The binder covers a largely helical surface of a type II toxin-antitoxin RelE family toxin from Nocardiaceae, along with an adjoining strand. Hydrophobic side chains on this surface lie among both basic and acidic ones. The binder is a 125-residue nanobody (VHH). All structures and effects on binding are computed, not measured.

Target sequence: MTPNRYSVTFTSSAKRDLKKIAKHDRKLATDLLDFAENLGGNPRPHGCTKLTDREGYRVRFGDFRILYLVLDKEVEVHVFRVGDRKEVY

Starting nanobody: QVQLVESGGGSVQAGGSLRLSCAASGTISDIKSMGWFRQAPGKEREGVAALHVSSSFTYYADSVKGRFTVSLDNAKNTVYLQMNSLKPEDTALYYCAAATRYFFYHIGESDFDYWGQGTQVTVSA

Predicted starting complex, target first:
């Protein structure tokens, strides 16, 4: 329980994304959730990309992407989407 | 290697409130989920509420939504169940449970690895 520098939360949409993934592949959903949680210790890891059309970042995990905001003043990471790369947007 | 100790059970009249506590100790660094189950006499043990220890995921059984709240105090390694607007059908032995895995939809007994001894909650009309 020692310090995650940033608190990691999930929006309602990100939770729905993870539930859909878990319905078909629970291990993948678990791995994605663990990866997202680790953003708390390093919010801007190697391989993250700043989003072009909106505020926030994207990081890849296999064929999936995790989209999130980094709120430096609040010391928070807000995950708002988790999806397969082929769901482009 | 993980010990769970419940407290806060007791008797109340319908409409009353109780707060259950579950203190976790031992090798707790790998715990991903904690929650509460209950078992009324003659019934199967059912999931009541649960949370992820490091994220915003929660689960509530439909029968307790809006009345019960699960929460975690990381500093004390303690999970709570605040039970408001209690009904006689909430009478049961309440168990704290913990797992090294995440839940996503529902919680079942097989999703949890460690269990407390249970604390009795009795709600009289």
């Amino acid at each position: 329980m020692t310090p995650n520098r940033y608190s990691v939360t999930f929006t309602s949409s990100a939770k729905r994304d993870l539930k859909k993934i878990a319905k078909h592949d629970r291990k993948l959903a678990t791995d994605l959730l663990d990866f997202a949680e680790n953003l708390g210790g390093n919010p801007r890891p190697h391989g993250c990309t700043k989003l072009t059309d909106r505020e926030g970042y994207r990081v890849r995990f296999g064929d999936f992407r995790i989209l999130y905001l980094v709120l430096d003043k609040e010391v928070e990471v807000h995950v708002f989407r988790v999806g397969d790369r082929k769901e482009v947007y | 290697q993980v010990q769970l100790v419940e407290s806060g059970g007791g008797s109340v009249q319908a409409g009353g409130s109780l707060r259950l506590s579950c203190a976790a100790s031992g090798t707790i660094s790998d715990i991903k989920s904690m929650g509460w189950f209950r078992q009324a006499p003659g019934k199967e043990r059912e999931g009541v509420a649960a949370l992820h220890v490091s994220s915003s995921f929660t689960y509530y059984a439909d029968s307790v939504k809006g009345r019960f709240t699960v929460s975690l105090d990381n500093a004390k390694n303690t999970v709570y169940l605040q039970m408001n607007s209690l009904k006689p059908e909430d009478t049961a032995l309440y168990y704290c449970a913990a797992a090294t895995r995440y839940f996503f939809y529902h919680i079942g007994e097989s999703d949890f690895d460690y269990w407390g001894q249970g604390t009795q909650v009795t709600v009289s009309a």

Residues are numbered sequentially along each chain, without an antibody numbering scheme. At the start, the nanobody's CDR1 reaches target D34, CDR2 lies against the strand and nearby helical residues, and CDR3 covers the target between K19 and E37. Each design carries one edit to the reference, meaning the best design so far, which is initially the starting nanobody.

With S55I in CDR2, predicted binding stays about where it was. The serine touches target F10, and isoleucine also reaches V8 and E37. Neighbouring binder S56 trades its hydrogen bonds to target F10 and K15 for a backbone bond with V8, so gains and losses may cancel. Serine is retained.

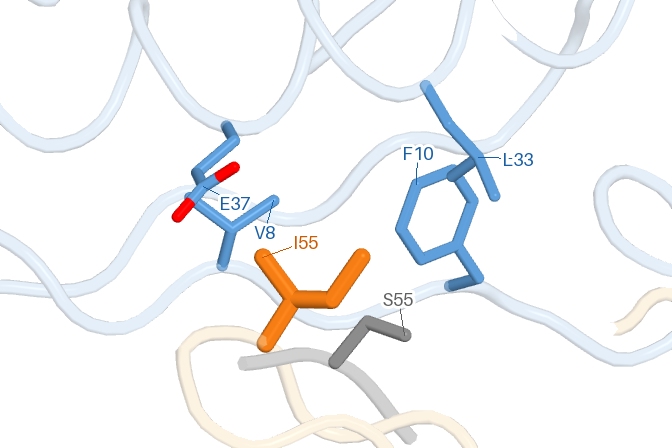
S55I near target V8, F10, L33 and E37, with the old side chain in gray, the new one in orange and target residues in blue. Each close-up shows one of several predicted models, with close polar atoms joined by dashes; the description keeps to bonds found in a majority of the models.

Predicted binding after F57E, also in CDR2, is much weaker. Phenylalanine rests against target F10, K15 and L18, whereas the glutamate design cannot be placed reliably. A carboxylate is probably costly to bury in this mostly nonpolar patch, even near a lysine. The edit is dropped.

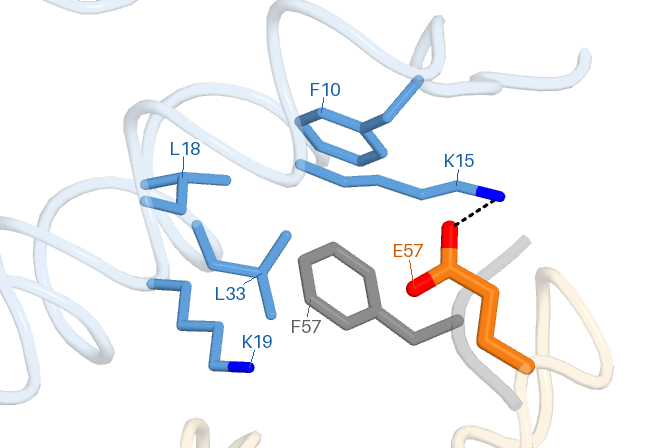
F57E with target F10, K15, L18, K19 and L33.

The CDR2 edit S54R brings a gain in predicted affinity. Serine hydrogen-bonds to target E37, while the longer arginine lies against E37 and bonds to N38. A positive charge plausibly suits this acidic stretch of helix enough to outweigh its closeness to target R5. This design becomes the reference.

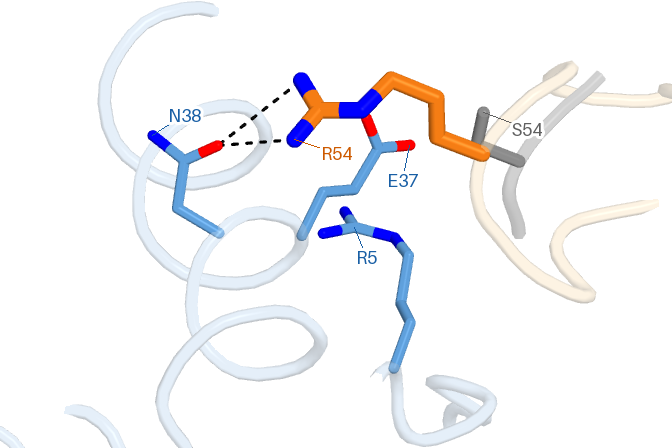
S54R with target R5, E37 and N38.

The modelled interface after K32N is much less stable. The CDR1 lysine forms a salt bridge with target D34, and the shorter, neutral asparagine makes no lasting contact. A new salt bridge between binder D111 and target R26 does not compensate, which suggests that the pairing with D34 is particularly valuable. Lysine stays.

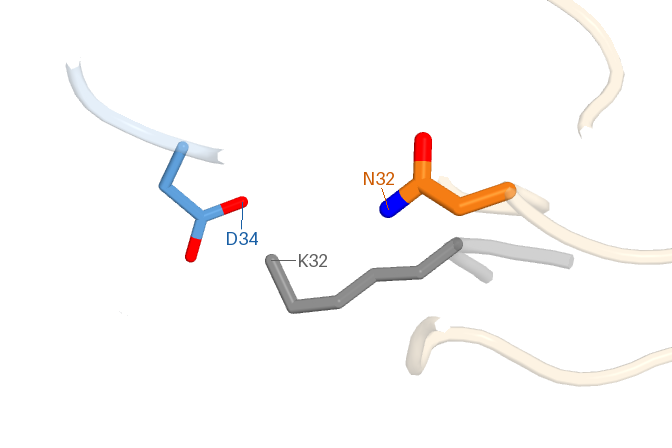
K32N with target D34.

Computationally, the binder carrying Y102G binds far less favorably than the reference. This CDR3 tyrosine lies across target T30, L33, D34 and E37, hydrogen-bonding to both acids. Glycine removes the side chain and may loosen the loop, and no dependable binding geometry emerges. The edit is discarded.

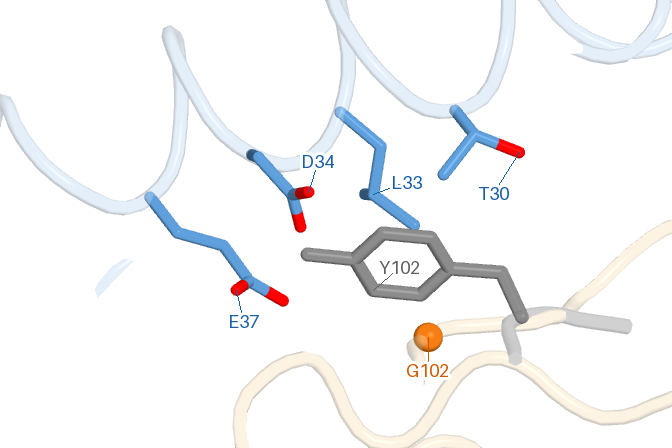
Y102G with target T30, L33, D34 and E37.

F104Q greatly weakens predicted binding. The CDR3 phenylalanine sits among target A22, R26, A29 and L33, where the alanines and leucine offer a nonpolar seat. A polar amide probably suits this poorly, although the design's placement is too uncertain to assign new contacts. Phenylalanine is kept.

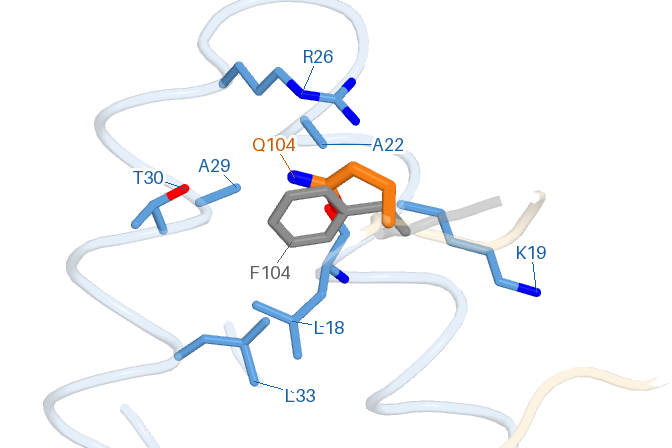
F104Q, superimposed on the earlier design's pose, with target L18, K19, A22, R26, A29, T30 and L33.

When it comes to Y105N in CDR3, computed binding hardly moves. Tyrosine leans on target K19 and K23 and hydrogen-bonds to K23, while asparagine touches only K19. The ring and its bond to K23 therefore seem to add little. The reference is unchanged.

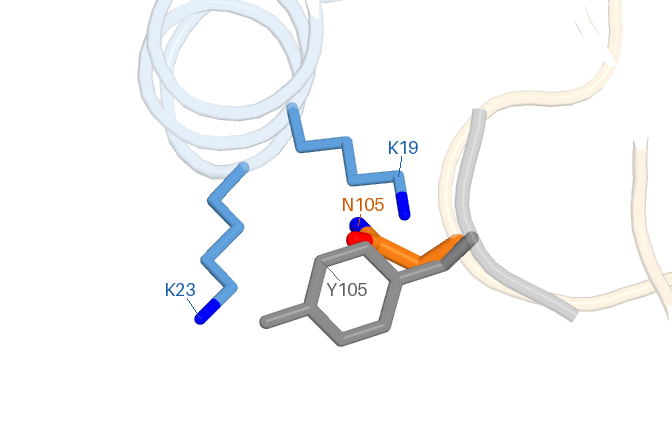
Y105N with target K19 and K23.

Binding after S55F is predicted to be far weaker. In the current reference, binder S55 touches target V8, F10 and E37 and hydrogen-bonds to E37. Phenylalanine adds contact with target L33 but loses that bond, and binder R54, S56 and Y102 each give up an interaction. The ring may crowd its neighbours, and it is not kept.

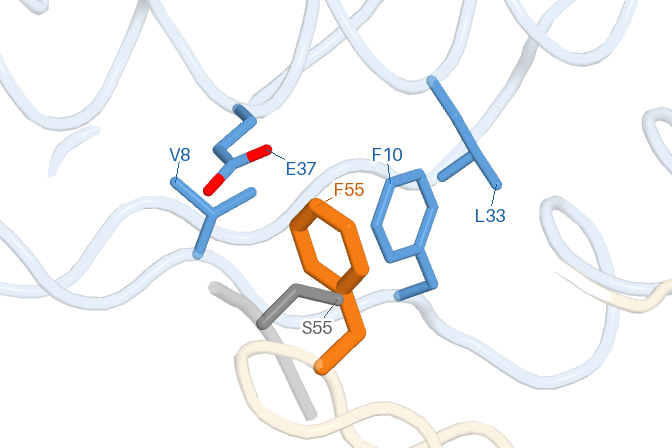
S55F with target V8, F10, L33 and E37.

S55I, now made alongside binder R54, gives a loss in predicted affinity. Isoleucine also reaches target L33 and forfeits the hydrogen bond to E37, while R54 loses its bond to target N38. The same edit is neutral in the starting nanobody, perhaps because neither bond exists there to be lost. Serine stays.

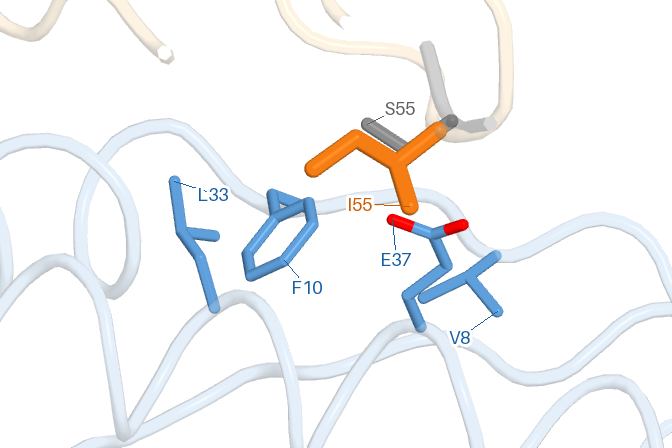
S55I with target V8, F10, L33 and E37.

The modelled interface after Y105F is plausibly as stable as before. Removing the hydroxyl ends the hydrogen bond to target K23, but the ring still meets K19 and K23 and adds A22. As with asparagine, the bond appears dispensable. Tyrosine remains in the reference.

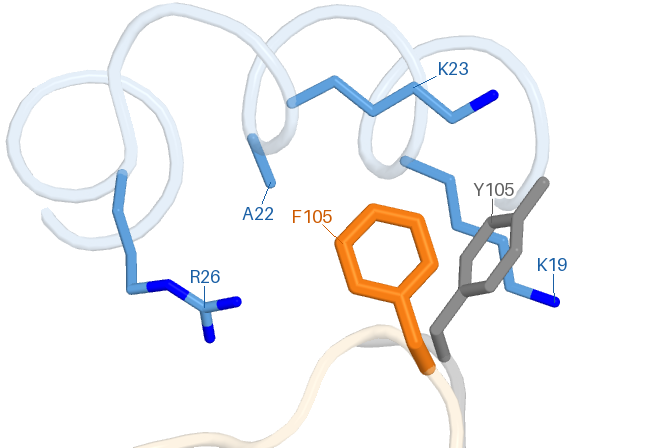
Y105F with target K19, A22, K23 and R26.

In computed binding, the Y102N design compares very unfavorably with the reference. Asparagine keeps contact with target L33 but loses T30 and the hydrogen bonds to D34 and E37. Its amide can donate hydrogen bonds, yet it apparently lacks the reach to do so here. The edit is dropped.

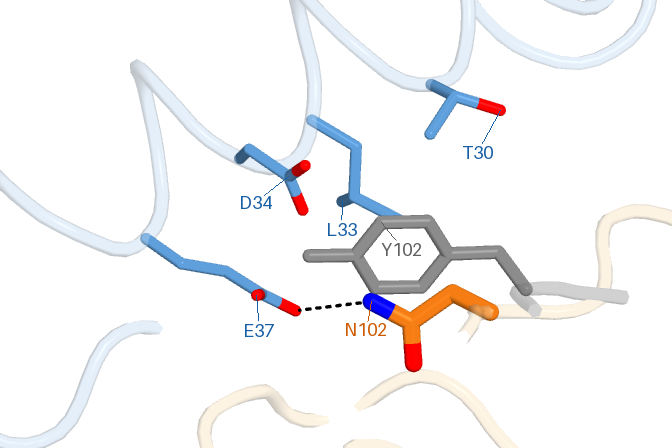
Y102N with target T30, L33, D34 and E37.

S56N in CDR2 improves predicted binding. Serine touches target T9 and pairs its backbone with that of V8. Asparagine keeps the T9 contact and replaces the pairing with a hydrogen bond to the backbone of target F10 and another from its own backbone to K15. These may outweigh losses nearby, including the bond from binder R54 to target N38. The reference now carries S54R and S56N.

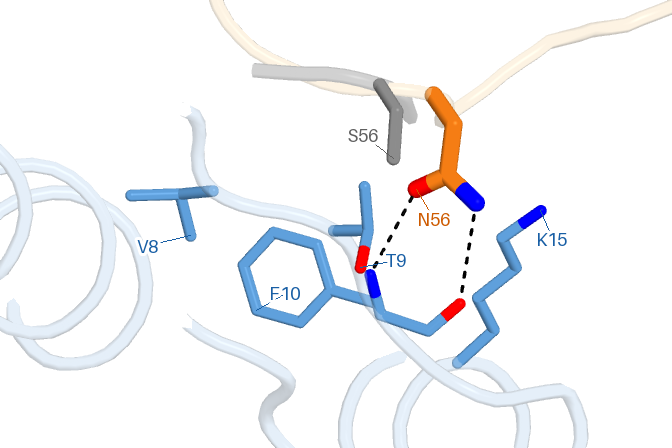
S56N with target V8, T9, F10 and K15.

With N56H, predicted binding gets much worse. Histidine preserves the contacts with target T9 and K15 but loses the hydrogen bond to the F10 backbone. Serine also lacks that bond in the previous reference, so a poor fit of the bulkier ring beside the strand may add to the cost. Asparagine is retained.

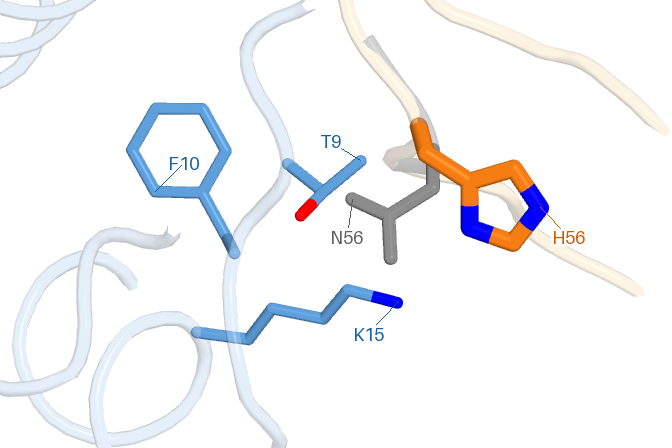
N56H with target T9, F10 and K15.

Computed binding after Y102W is much weaker. Tryptophan touches target L33 and makes a backbone hydrogen bond with T30, but the tyrosine's bonds to D34 and E37 disappear. Together with glycine and asparagine, this suggests that the site needs a hydroxyl held at the end of a ring. Tyrosine stays.

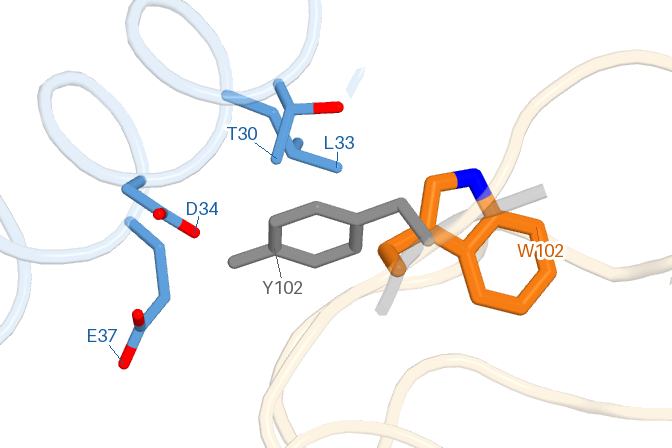
Y102W with target T30, L33, D34 and E37.

The CDR3 edit F103W shows a loss in predicted affinity. Both rings only graze target R26, and binder R54 and S55 even gain contacts with target E37. The contacts do not explain this result, and the edit is discarded.

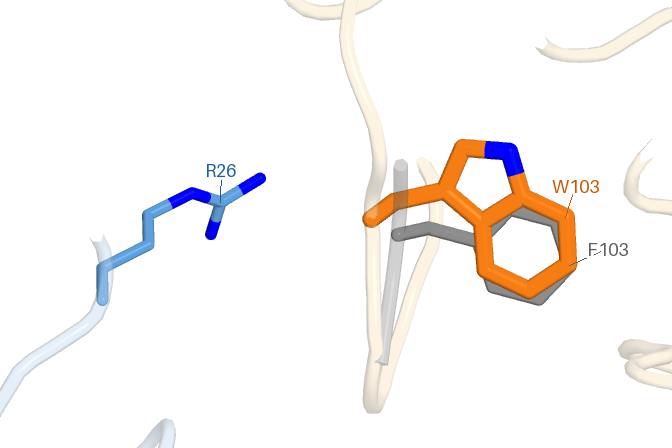
F103W with target R26.

The interface after S55T is predicted to be about as stable as before. Threonine touches target F10, just as serine does in this reference. It keeps the hydroxyl and adds only a methyl group, which the site seems to accommodate without benefit. The reference stands.

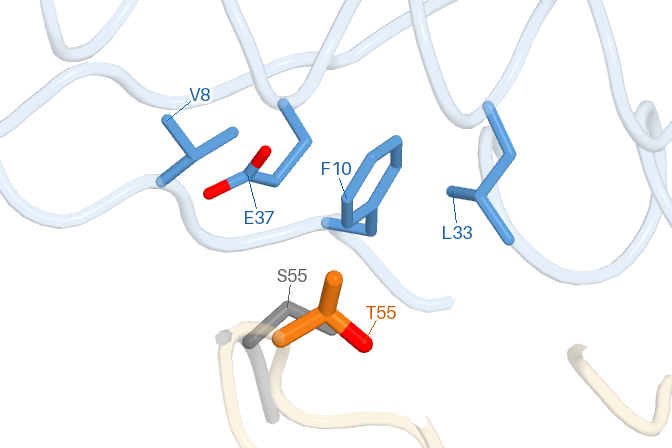
S55T with target V8, F10, L33 and E37.

Computationally, the binder carrying F57Y binds less favorably than the reference. Phenylalanine here contacts target K15, L18 and K19, while tyrosine keeps only K15, and binder N56 loses its backbone bond to that lysine. The added hydroxyl probably keeps the ring from settling into the nonpolar patch. The edit is not kept.

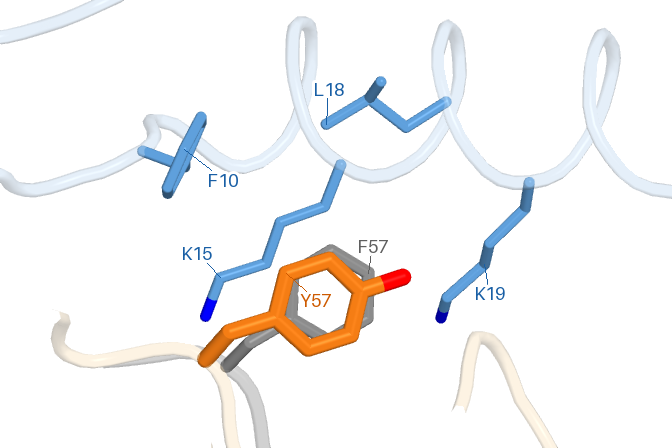
F57Y with target F10, K15, L18 and K19.

F57W improves predicted binding. The indole holds the contacts with target K15, L18 and K19 and extends to F10 and L33. Binder F104 gains contact with target L18, and binder N56 shifts its backbone bond from target K15 to V8. A larger, mostly nonpolar ring seems to fill the patch that disfavors glutamate and tyrosine. This design becomes the reference.

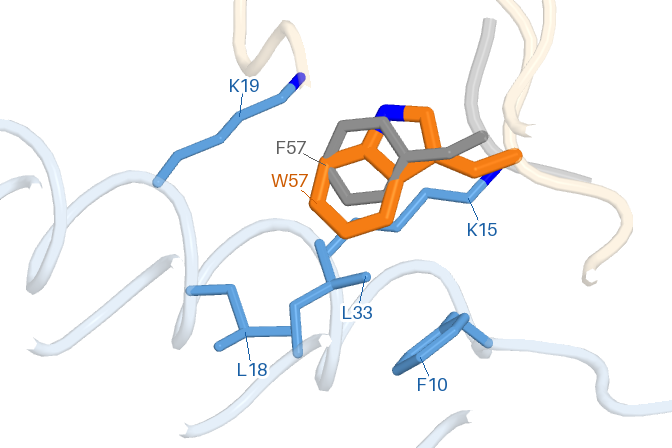
F57W with target F10, K15, L18, K19 and L33.

As for F104L, predicted binding gets worse. Phenylalanine fits closely against target L18, A22, R26, A29 and L33, whereas leucine only brushes the surrounding residues. Hydrophobicity alone seems insufficient without the size and flat shape of the ring. Phenylalanine is retained.

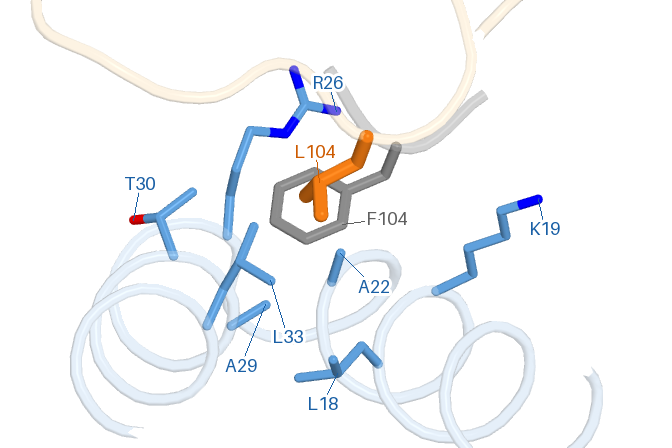
F104L with target L18, K19, A22, R26, A29, T30 and L33.

The best design overall carries S54R, S56N and F57W, all in CDR2. It is predicted to bind far better than the starting nanobody, and its interface is modelled with confidence.

Final nanobody: QVQLVESGGGSVQAGGSLRLSCAASGTISDIKSMGWFRQAPGKEREGVAALHVRSNWTYYADSVKGRFTVSLDNAKNTVYLQMNSLKPEDTALYYCAAATRYFFYHIGESDFDYWGQGTQVTVSA

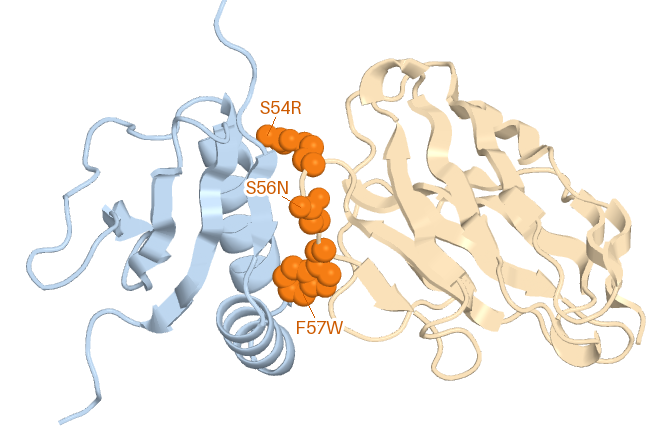
The final complex, with the target in pale blue, the binder in pale orange and the side chains changed by S54R, S56N and F57W as orange spheres.

Against this target, the predictions favor an aromatic core flanked by well-placed polar groups. Tryptophan at binder position 57 and phenylalanine at 104 cover the nonpolar surface around target F10, L18, A22, A29 and L33. The target's acidic D34 and E37 are best met by tyrosine at binder position 102, which hydrogen-bonds to both, and by lysine at 32 and arginine at 54, which each form a salt bridge with D34 in the final model. Beside the target strand, the predictions prefer a small hydroxyl-bearing residue at binder position 55 and asparagine at 56, while position 105 accepts tyrosine, phenylalanine or asparagine. They disfavor bulk at binder positions 55 and 56, an acid or ring hydroxyl at 57, tryptophan at 103, a smaller or polar side chain at 104, and the loss of K32 or Y102.